Reshaping a Minibinder Against a PIN-like Protein

The target was a PIN-like protein of the DUF5615 family from Herpetosiphon, represented by a sequence that may be a single domain of it.

Target sequence: MKVRYLFDEHVSLRLKEALLRHNRSIEILGVGDHHELVFGSSDREILTFSEQQQYIFVTQDYNTMFTHITEHIAAGFQHCGGLVIRPLTPIGILAAALYEIWYCTDLEDWNSVIEWIPL

Its binding site ran from a helix bearing E100 to C104, through a loop and an acidic turn of helix, into a strand ending at E115. I73 and the C-terminal L119 lay at the margins. The binder, a 73-residue miniprotein, faced this site with its second and third helices.

Starting binder: DFERLADFLEDEVDRVIRRNRGRVSRRTARTVRRLARKFRRLVDSAEDSGDDLRNRQISSYFRLAFKFLRRLQ

A model of the two together, with the target as the first chain:
């Protein structure tokens, strides 16, 4: 299955736009863009949604969300993968990294993986 | 034997990158090398913990490394 991205509510719209400039077919959903994931949804709700709807979760909040993703996976829940944005990374570098992941890999390859981007 | 898989992966990564020098993305080559090193580290730590999560991560990192490697060819 092609990689599909779920962007945390704090992830810049500019990053979404930059990624789509690489390929407009890339599926990107933002928290707040779906009736089941409104702004203010808990991290647990977001992780459950990403697992059930098969998205890789992308977040800027490496302190809190990284811990929650790690705990979710350690508890034995299956997970489609999580990507944490390295601080102070230019948007163009982040978009290129996400494009490379989308181009080179499939969604199933990221099961139980939590990684910083760029890789 | 996971250790032999780590040896194989590292050797294969080096071989493919050398054979495609000048035609491979530096970013993708760096990604593949980092994933191969991550795979080795997970394999080395598995002797201390053989839990289900670690085994899933080992499998995932092996697959990821080969997926990027295939795109270099």
């Amino acid at each position: 299955m092609k990689v599909r991205y779920l962007f945390d509510e704090h992830v810049s719209l500019r990053l979404k736009e930059a990624l789509l400039r690489h390929n407009r077919s890339i599926e990107i959903l933002g928290v707040g863009d779906h009736h089941e994931l409104v702004f203010g949804s808990s991290d647990r709700e977001i992780l459950t949604f990403s697992e059930q709807q098969q998205y890789i979760f992308v977040t800027q909040d490496y302190n809190t969300m990284f811990t929650h993703i790690t705990e979710h996976i350690a508890a034995g829940f299956q997970h489609c993968g999580g990507l944490v944005i390295r601080p102070l990374t230019p948007i163009g570098i982040l978009a290129a990294a996400l494009y490379e992941i989308w181009y080179c890999t499939d969604l199933e390859d990221w099961n139980s993986v939590i990684e910083w981007i760029p890789l | 034997d996971f250790e032999r898989l780590a040896d194989f992966l590292e050797d294969e990564v080096d071989r493919v990158i050398r054979r495609n020098r000048g035609r491979v993305s530096r970013r993708t080559a760096r990604t593949v090398r980092r994933l191969a090193r991550k795979f080795r580290r997970l394999v080395d730590s598995a002797e201390d913990s053989g839990d289900d999560l670690r085994n899933r991560q080992i499998s995932s990192y092996f697959r990821l490394a080969f997926k990027f490697l295939r795109r270099l060819q």

All structures and binding effects described here were computed, and none was tested by experiment. Each step made substitutions in the baseline, the best design up to that point, and was judged against it.

Step 1, Q57I, was predicted to bind better than the starting design. The binder's Q57, in helix 3, had rested against target S112 and hydrogen-bonded to its backbone, whereas isoleucine only grazed it. Binder R56 also lost its hydrogen bond to S112, and binder R63 its salt bridge to target D109. The contacts therefore did not explain the gain. Q57I entered the baseline.

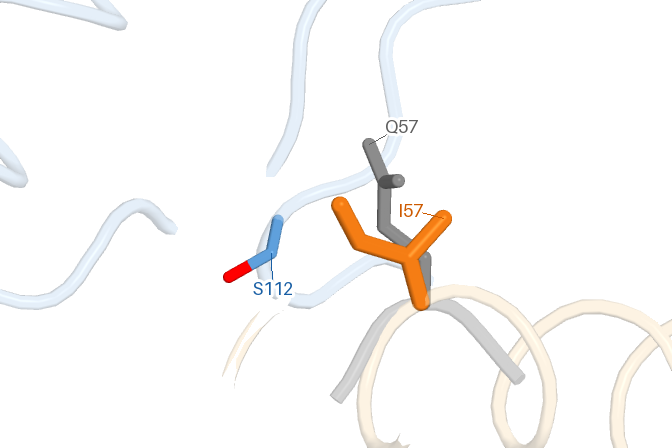
Q57I beside target S112, with the old side chain in gray, the new one in orange and the target in blue. The close-ups each come from a single predicted structure, whose polar contacts are dashed; the text follows the consensus of the predictions, so the two can differ.

With R34V, Y61N and K67N in step 2, the binder was expected to grip far more loosely, and no reliable pose emerged. Binder R34 had hydrogen-bonded to the backbone of target L119, Y61 had lain on V113 and bonded to E115, and K67 had formed salt bridges with D106 and D109. The shorter, neutral replacements plausibly lacked both reach and charge, although their effects could not be separated.

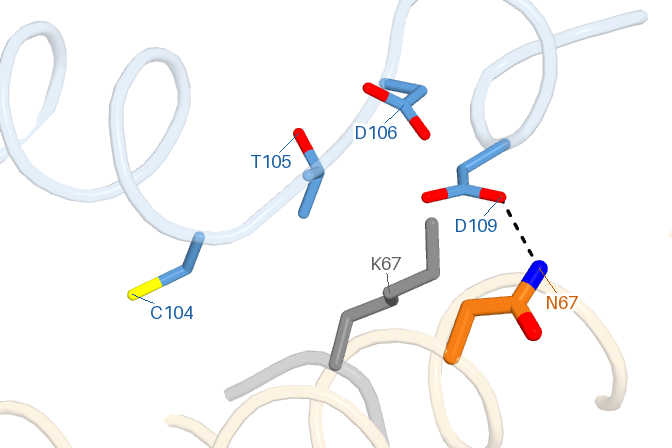
K67N with target C104, T105, D106 and D109.

Step 3, L53V, lowered the predicted affinity. Valine still touched target I73, as leucine had, but binder L64 lost contact with target V113. The shorter, beta-branched side chain may have changed how helix 3 sat on the surface.

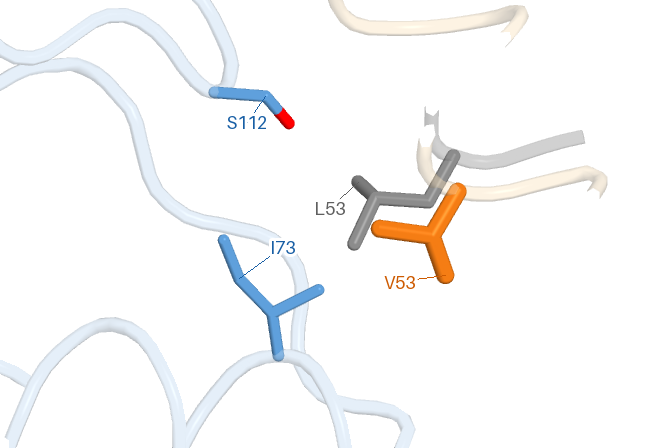
L53V with target I73 and S112.

Step 4 combined R27Y, I57H and K67Y and was predicted to be far worse than the baseline, with no dependable placement on the target. Binder R27 had leaned on target E100, I57 had brushed S112, and K67 had paired with the aspartates. Removing positive charges that faced an acidic surface was a possible cause.

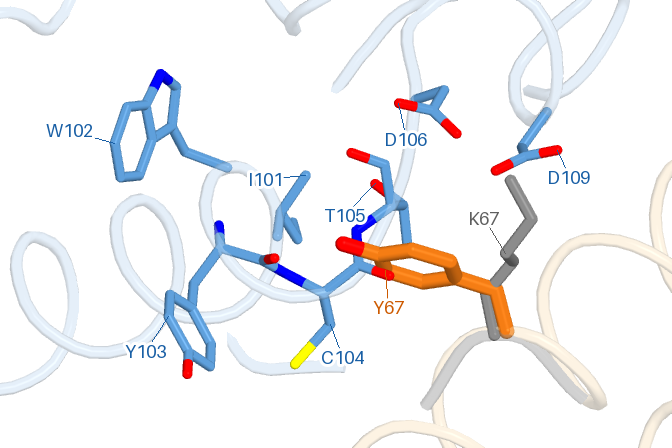
K67Y, overlaid on the earlier pose, near target residues including C104, T105, D106 and D109.

Once R63L was made in step 5, the modelled grip became far weaker. The arginine had only skimmed target E108 and D109, and leucine made no lasting contact. So small a change in contacts hardly explained the result, but the arginine may have attracted these carboxylates even without a steady salt bridge.

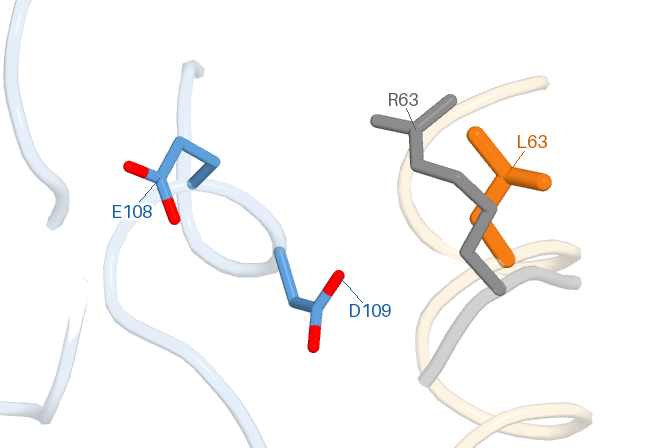
R63L with target E108 and D109.

In step 6, T28Y, K67Y and R71M reduced the computed affinity. Binder T28 had hydrogen-bonded to target E100, K67 had held D106 and D109, and R71 had lain against Y103 and C104, bonding to the Y103 backbone. The binder adopted a different pose, in which none of the new residues kept a stable contact. Those polar interactions may together have fixed its position.

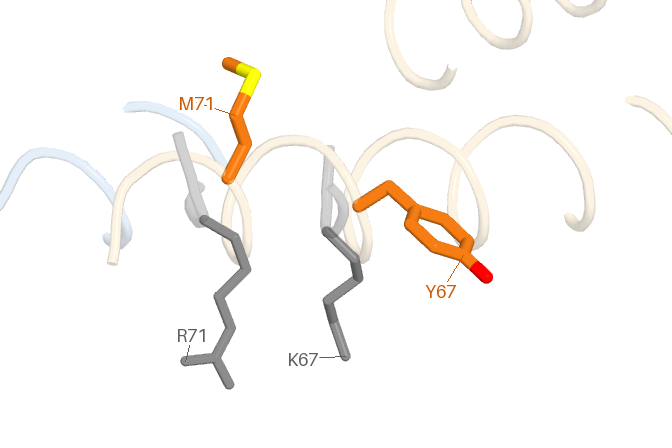
K67Y and R71M, with the old binder overlaid on the new pose and no target residue close enough to be drawn.

Step 7, L53Q, was predicted to be about equivalent to the baseline and was not retained. Glutamine rested on target I73 just as leucine had. Taken with L53V, this suggested that side-chain length or shape mattered more here than hydrophobicity.

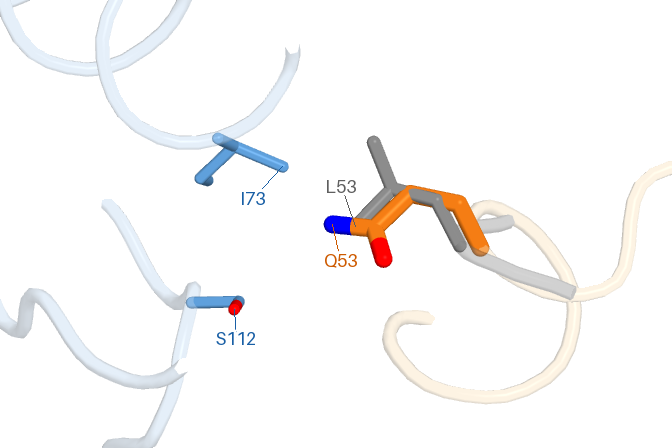
L53Q with target I73 and S112.

With Y61F and F68I in step 8, the binder was expected to hold on far less tightly, and its pose became uncertain. Y61F removed the hydroxyl that had bonded to target E115. F68I removed a ring nestled among target E100, I101, C104, T105, W110 and L119, a space that isoleucine might fill poorly. Either change could have been responsible.

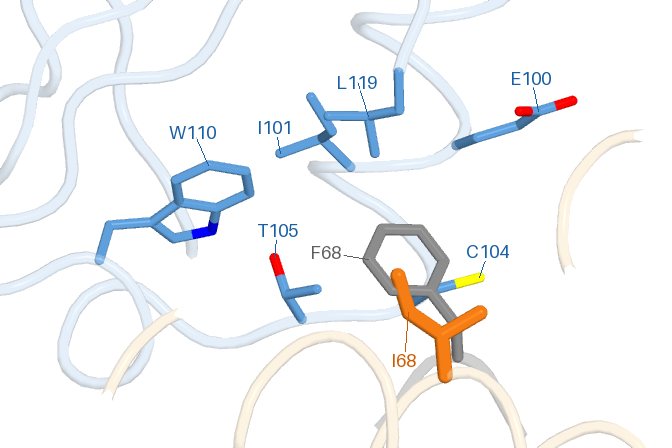
F68I with target E100, I101, C104, T105, W110 and L119.

Step 9, comprising T28I, R63F and K67R, compromised the predicted affinity. Binder I28 kept the backbone hydrogen bond to target E100 and pressed against E100 and C104, while R27 gained a salt bridge to E100. R67 preserved the pairing with D106 and D109, but F63 found no steady partner. Loss of the charge at 63 was a reasonable suspect, given step 5, though it was not isolated here.

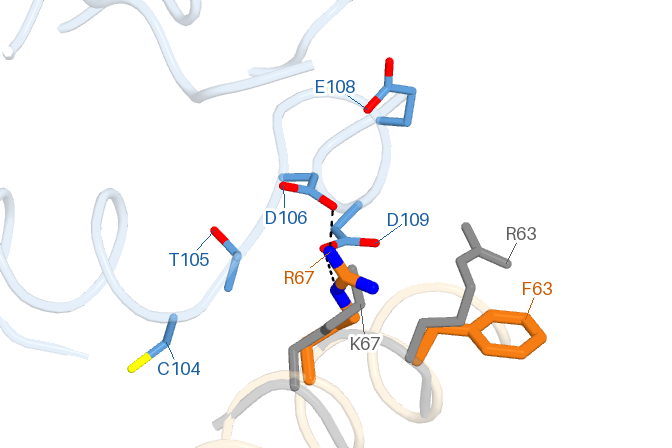
K67R and R63F with target C104, T105, D106, E108 and D109.

Step 10 introduced Y61W and R71L, and the prediction was far worse than for the baseline, with no trustworthy pose. Tryptophan was bulkier than the tyrosine that had fitted against target V113 and E115, and it lacked the hydroxyl. Leucine could not reproduce arginine's hydrogen bond to the backbone of target Y103. Both may have contributed.

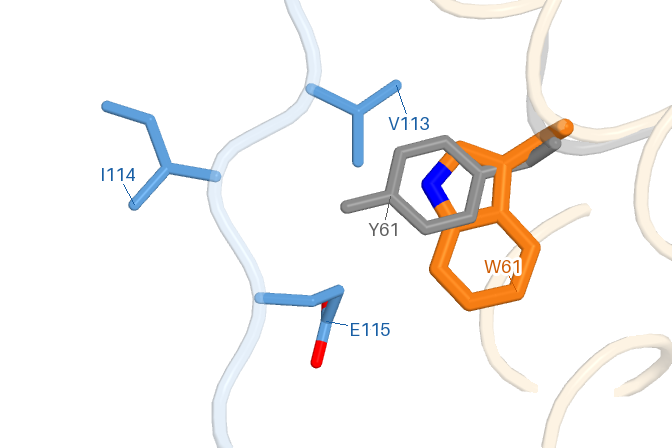
Y61W, overlaid on the earlier pose, with target V113, I114 and E115.

After Y61F, R63Q and L64K in step 11, the modelled grip was far looser and the binder could not be placed with confidence. Binder L64 had sat against target T105, D109, W110 and V113, where a lysine's charge might be costly to bury. The hydroxyl at 61 and the charge at 63 disappeared at the same time, so the cause remained open.

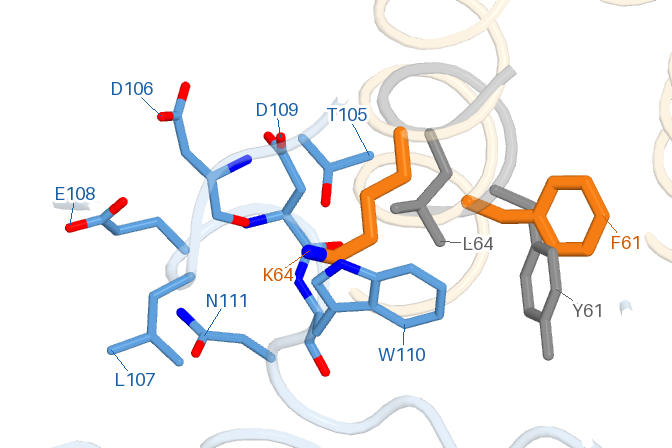
L64K and Y61F, overlaid on the earlier pose, near the target stretch from T105 to N111.

Step 12, Y61F with R63A, sharply reduced the computed affinity and again left no reliable pose. The binder gave up the hydroxyl that had bonded to target E115 and the arginine near E108 and D109. Since replacing R63 alone had already been costly, this did not establish that the hydroxyl was essential.

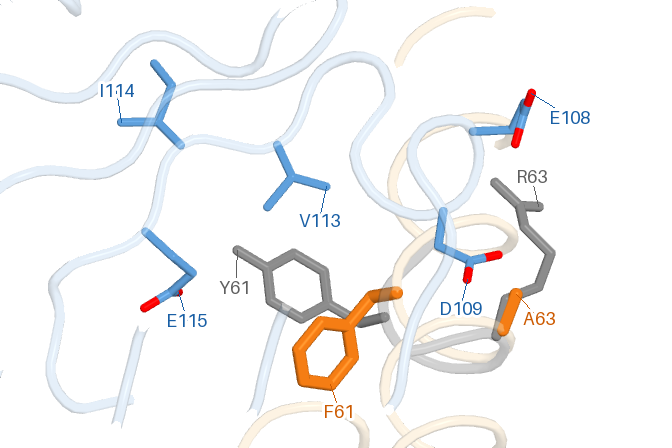
Y61F and R63A, overlaid on the earlier pose, with target E108, D109, V113, I114 and E115.

Step 13, F68Y, was predicted to bind far worse than the baseline. The ring still met target E100, C104, T105 and L119 but lost I101 and W110. The added hydroxyl probably kept it from settling against these hydrophobic residues, since a buried polar group needs both room and a hydrogen-bonding partner.

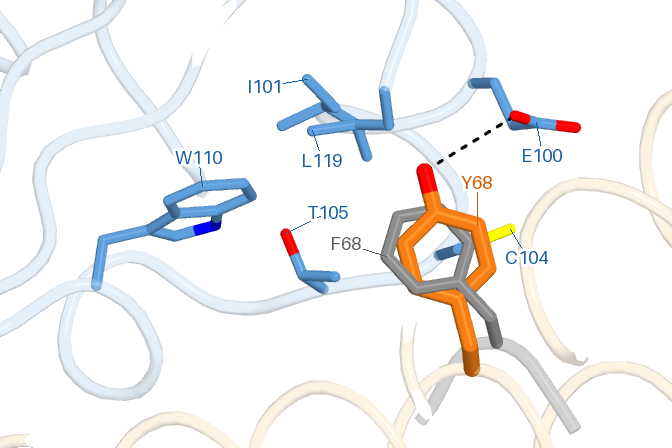
F68Y with target E100, I101, C104, T105, W110 and L119.

With T28K, T31H and R63Y in step 14, the expected grip was far weaker, and no convincing pose was found. Both binder threonines had hydrogen-bonded to target E100, and T31 had also touched L119. Larger residues may have crowded that contact, although the loss of R63 offered another explanation.

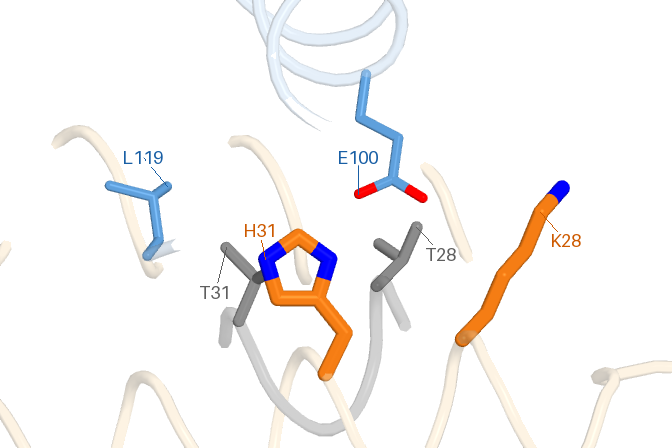
T31H and T28K with target E100 and L119.

Step 15, S60H, greatly lowered the predicted affinity. Serine had hydrogen-bonded to the backbone of target N111, whereas histidine leaned on V113. Binder Y61 and L64 both lost V113, and L53 lost target I73. The ring appeared to wedge helix 3 away from its neighboring contacts.

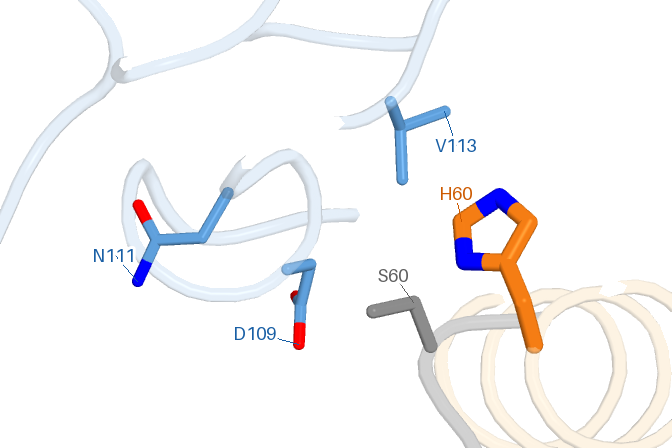
S60H with target D109, N111 and V113.

Step 16 paired R34Y with L64I and was predicted to bind better than the baseline. In helix 2, Y34 exchanged arginine's bond to the target L119 backbone for one to E115, and it lay against both residues. I64 kept target D109 and W110 but relinquished T105 and V113. Nearby, binder S60 now bonded to the D109 backbone, and R63 regained its salt bridge to D109. Against these gains, binder K38 lost its salt bridge to E115, while T31 and the T28 backbone lost hydrogen bonds to E100. The tyrosine's broad contact and the closer engagement of D109 may have outweighed the losses. Neither substitution could be credited alone, and both were carried forward.

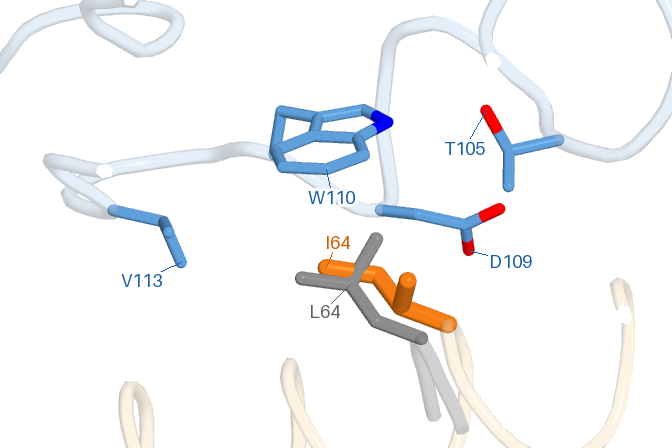
L64I with target T105, D109, W110 and V113.

Once S60P and R63W were made in step 17, the binder was expected to grip more loosely than the new baseline. Proline touched target V113 in place of serine's hydrogen bond to D109, and tryptophan merely brushed D109 where arginine had formed a salt bridge. Binder I57 lost target S112, and Y61 lost V113. Besides removing polar contacts, the pair may have distorted helix 3, as proline lacks a backbone NH.

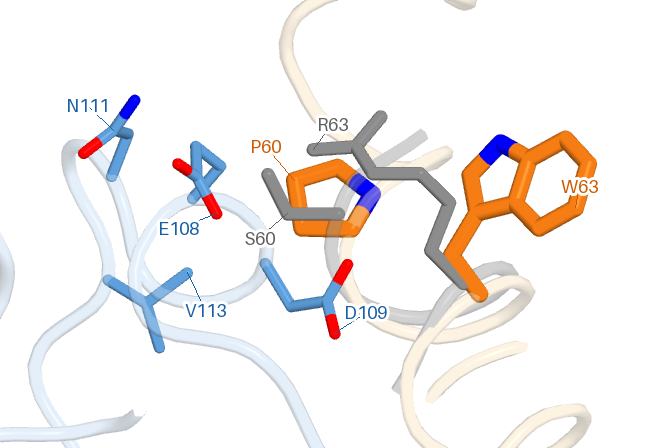
S60P and R63W with target E108, D109, N111 and V113.

Step 18, combining T28L, S60N and F66K, improved the predicted affinity. Binder L28 rested on target E100 instead of hydrogen-bonding to it, and R71 gained a salt bridge to E100. N60 reached the backbones of both D109 and N111, where serine had bonded only to D109, suggesting that its amide suited this site. Position 66 made no steady target contact before or after. The individual contributions were unresolved, and all three substitutions were kept.

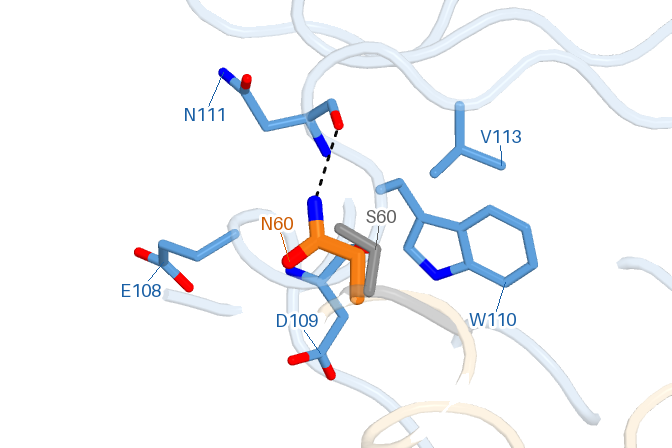
S60N with target E108, D109, W110, N111 and V113.

The best design overall thus carried T28L, R34Y, Q57I, S60N, L64I and F66K. It was predicted to bind far better than the starting design, with a confidently modelled interface.

Final binder: DFERLADFLEDEVDRVIRRNRGRVSRRLARTVRYLARKFRRLVDSAEDSGDDLRNRIISNYFRIAKKFLRRLQ

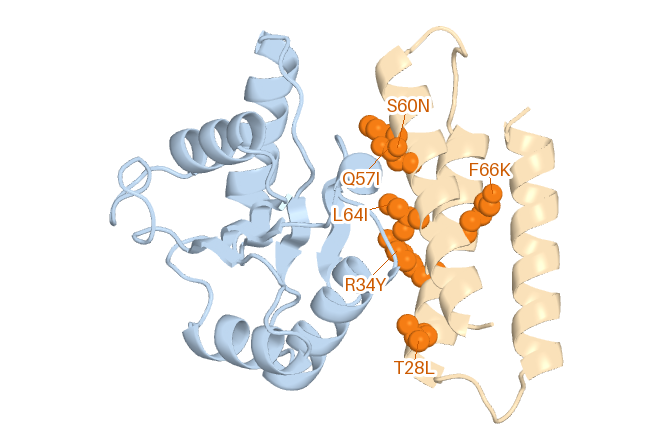
The final complex, with the target in pale blue, the binder in pale orange and the side chains that differ from the start as orange spheres.

The predictions favored a binder whose third helix placed nonpolar side chains among polar and charged ones. Phenylalanine at 68 filled the patch around target I101, C104 and T105, with an aliphatic residue at 64 against W110. Positive side chains at 63, 67 and 71 complemented target D109, D106 and E100. A compact hydrogen-bonding residue at 60 met the target backbone, and tyrosines at 34 and 61 flanked E115. Isoleucine was favored over glutamine at 57, and the best design set L28 against E100 and T31 against L119.

The clearest changes to avoid, each computed in isolation, were tyrosine at 68, histidine at 60, leucine at 63 and, less severely, valine at 53. Variants that replaced Y61 or R71, or removed the charge at 67, also had weaker predicted binding, although always in company with other substitutions.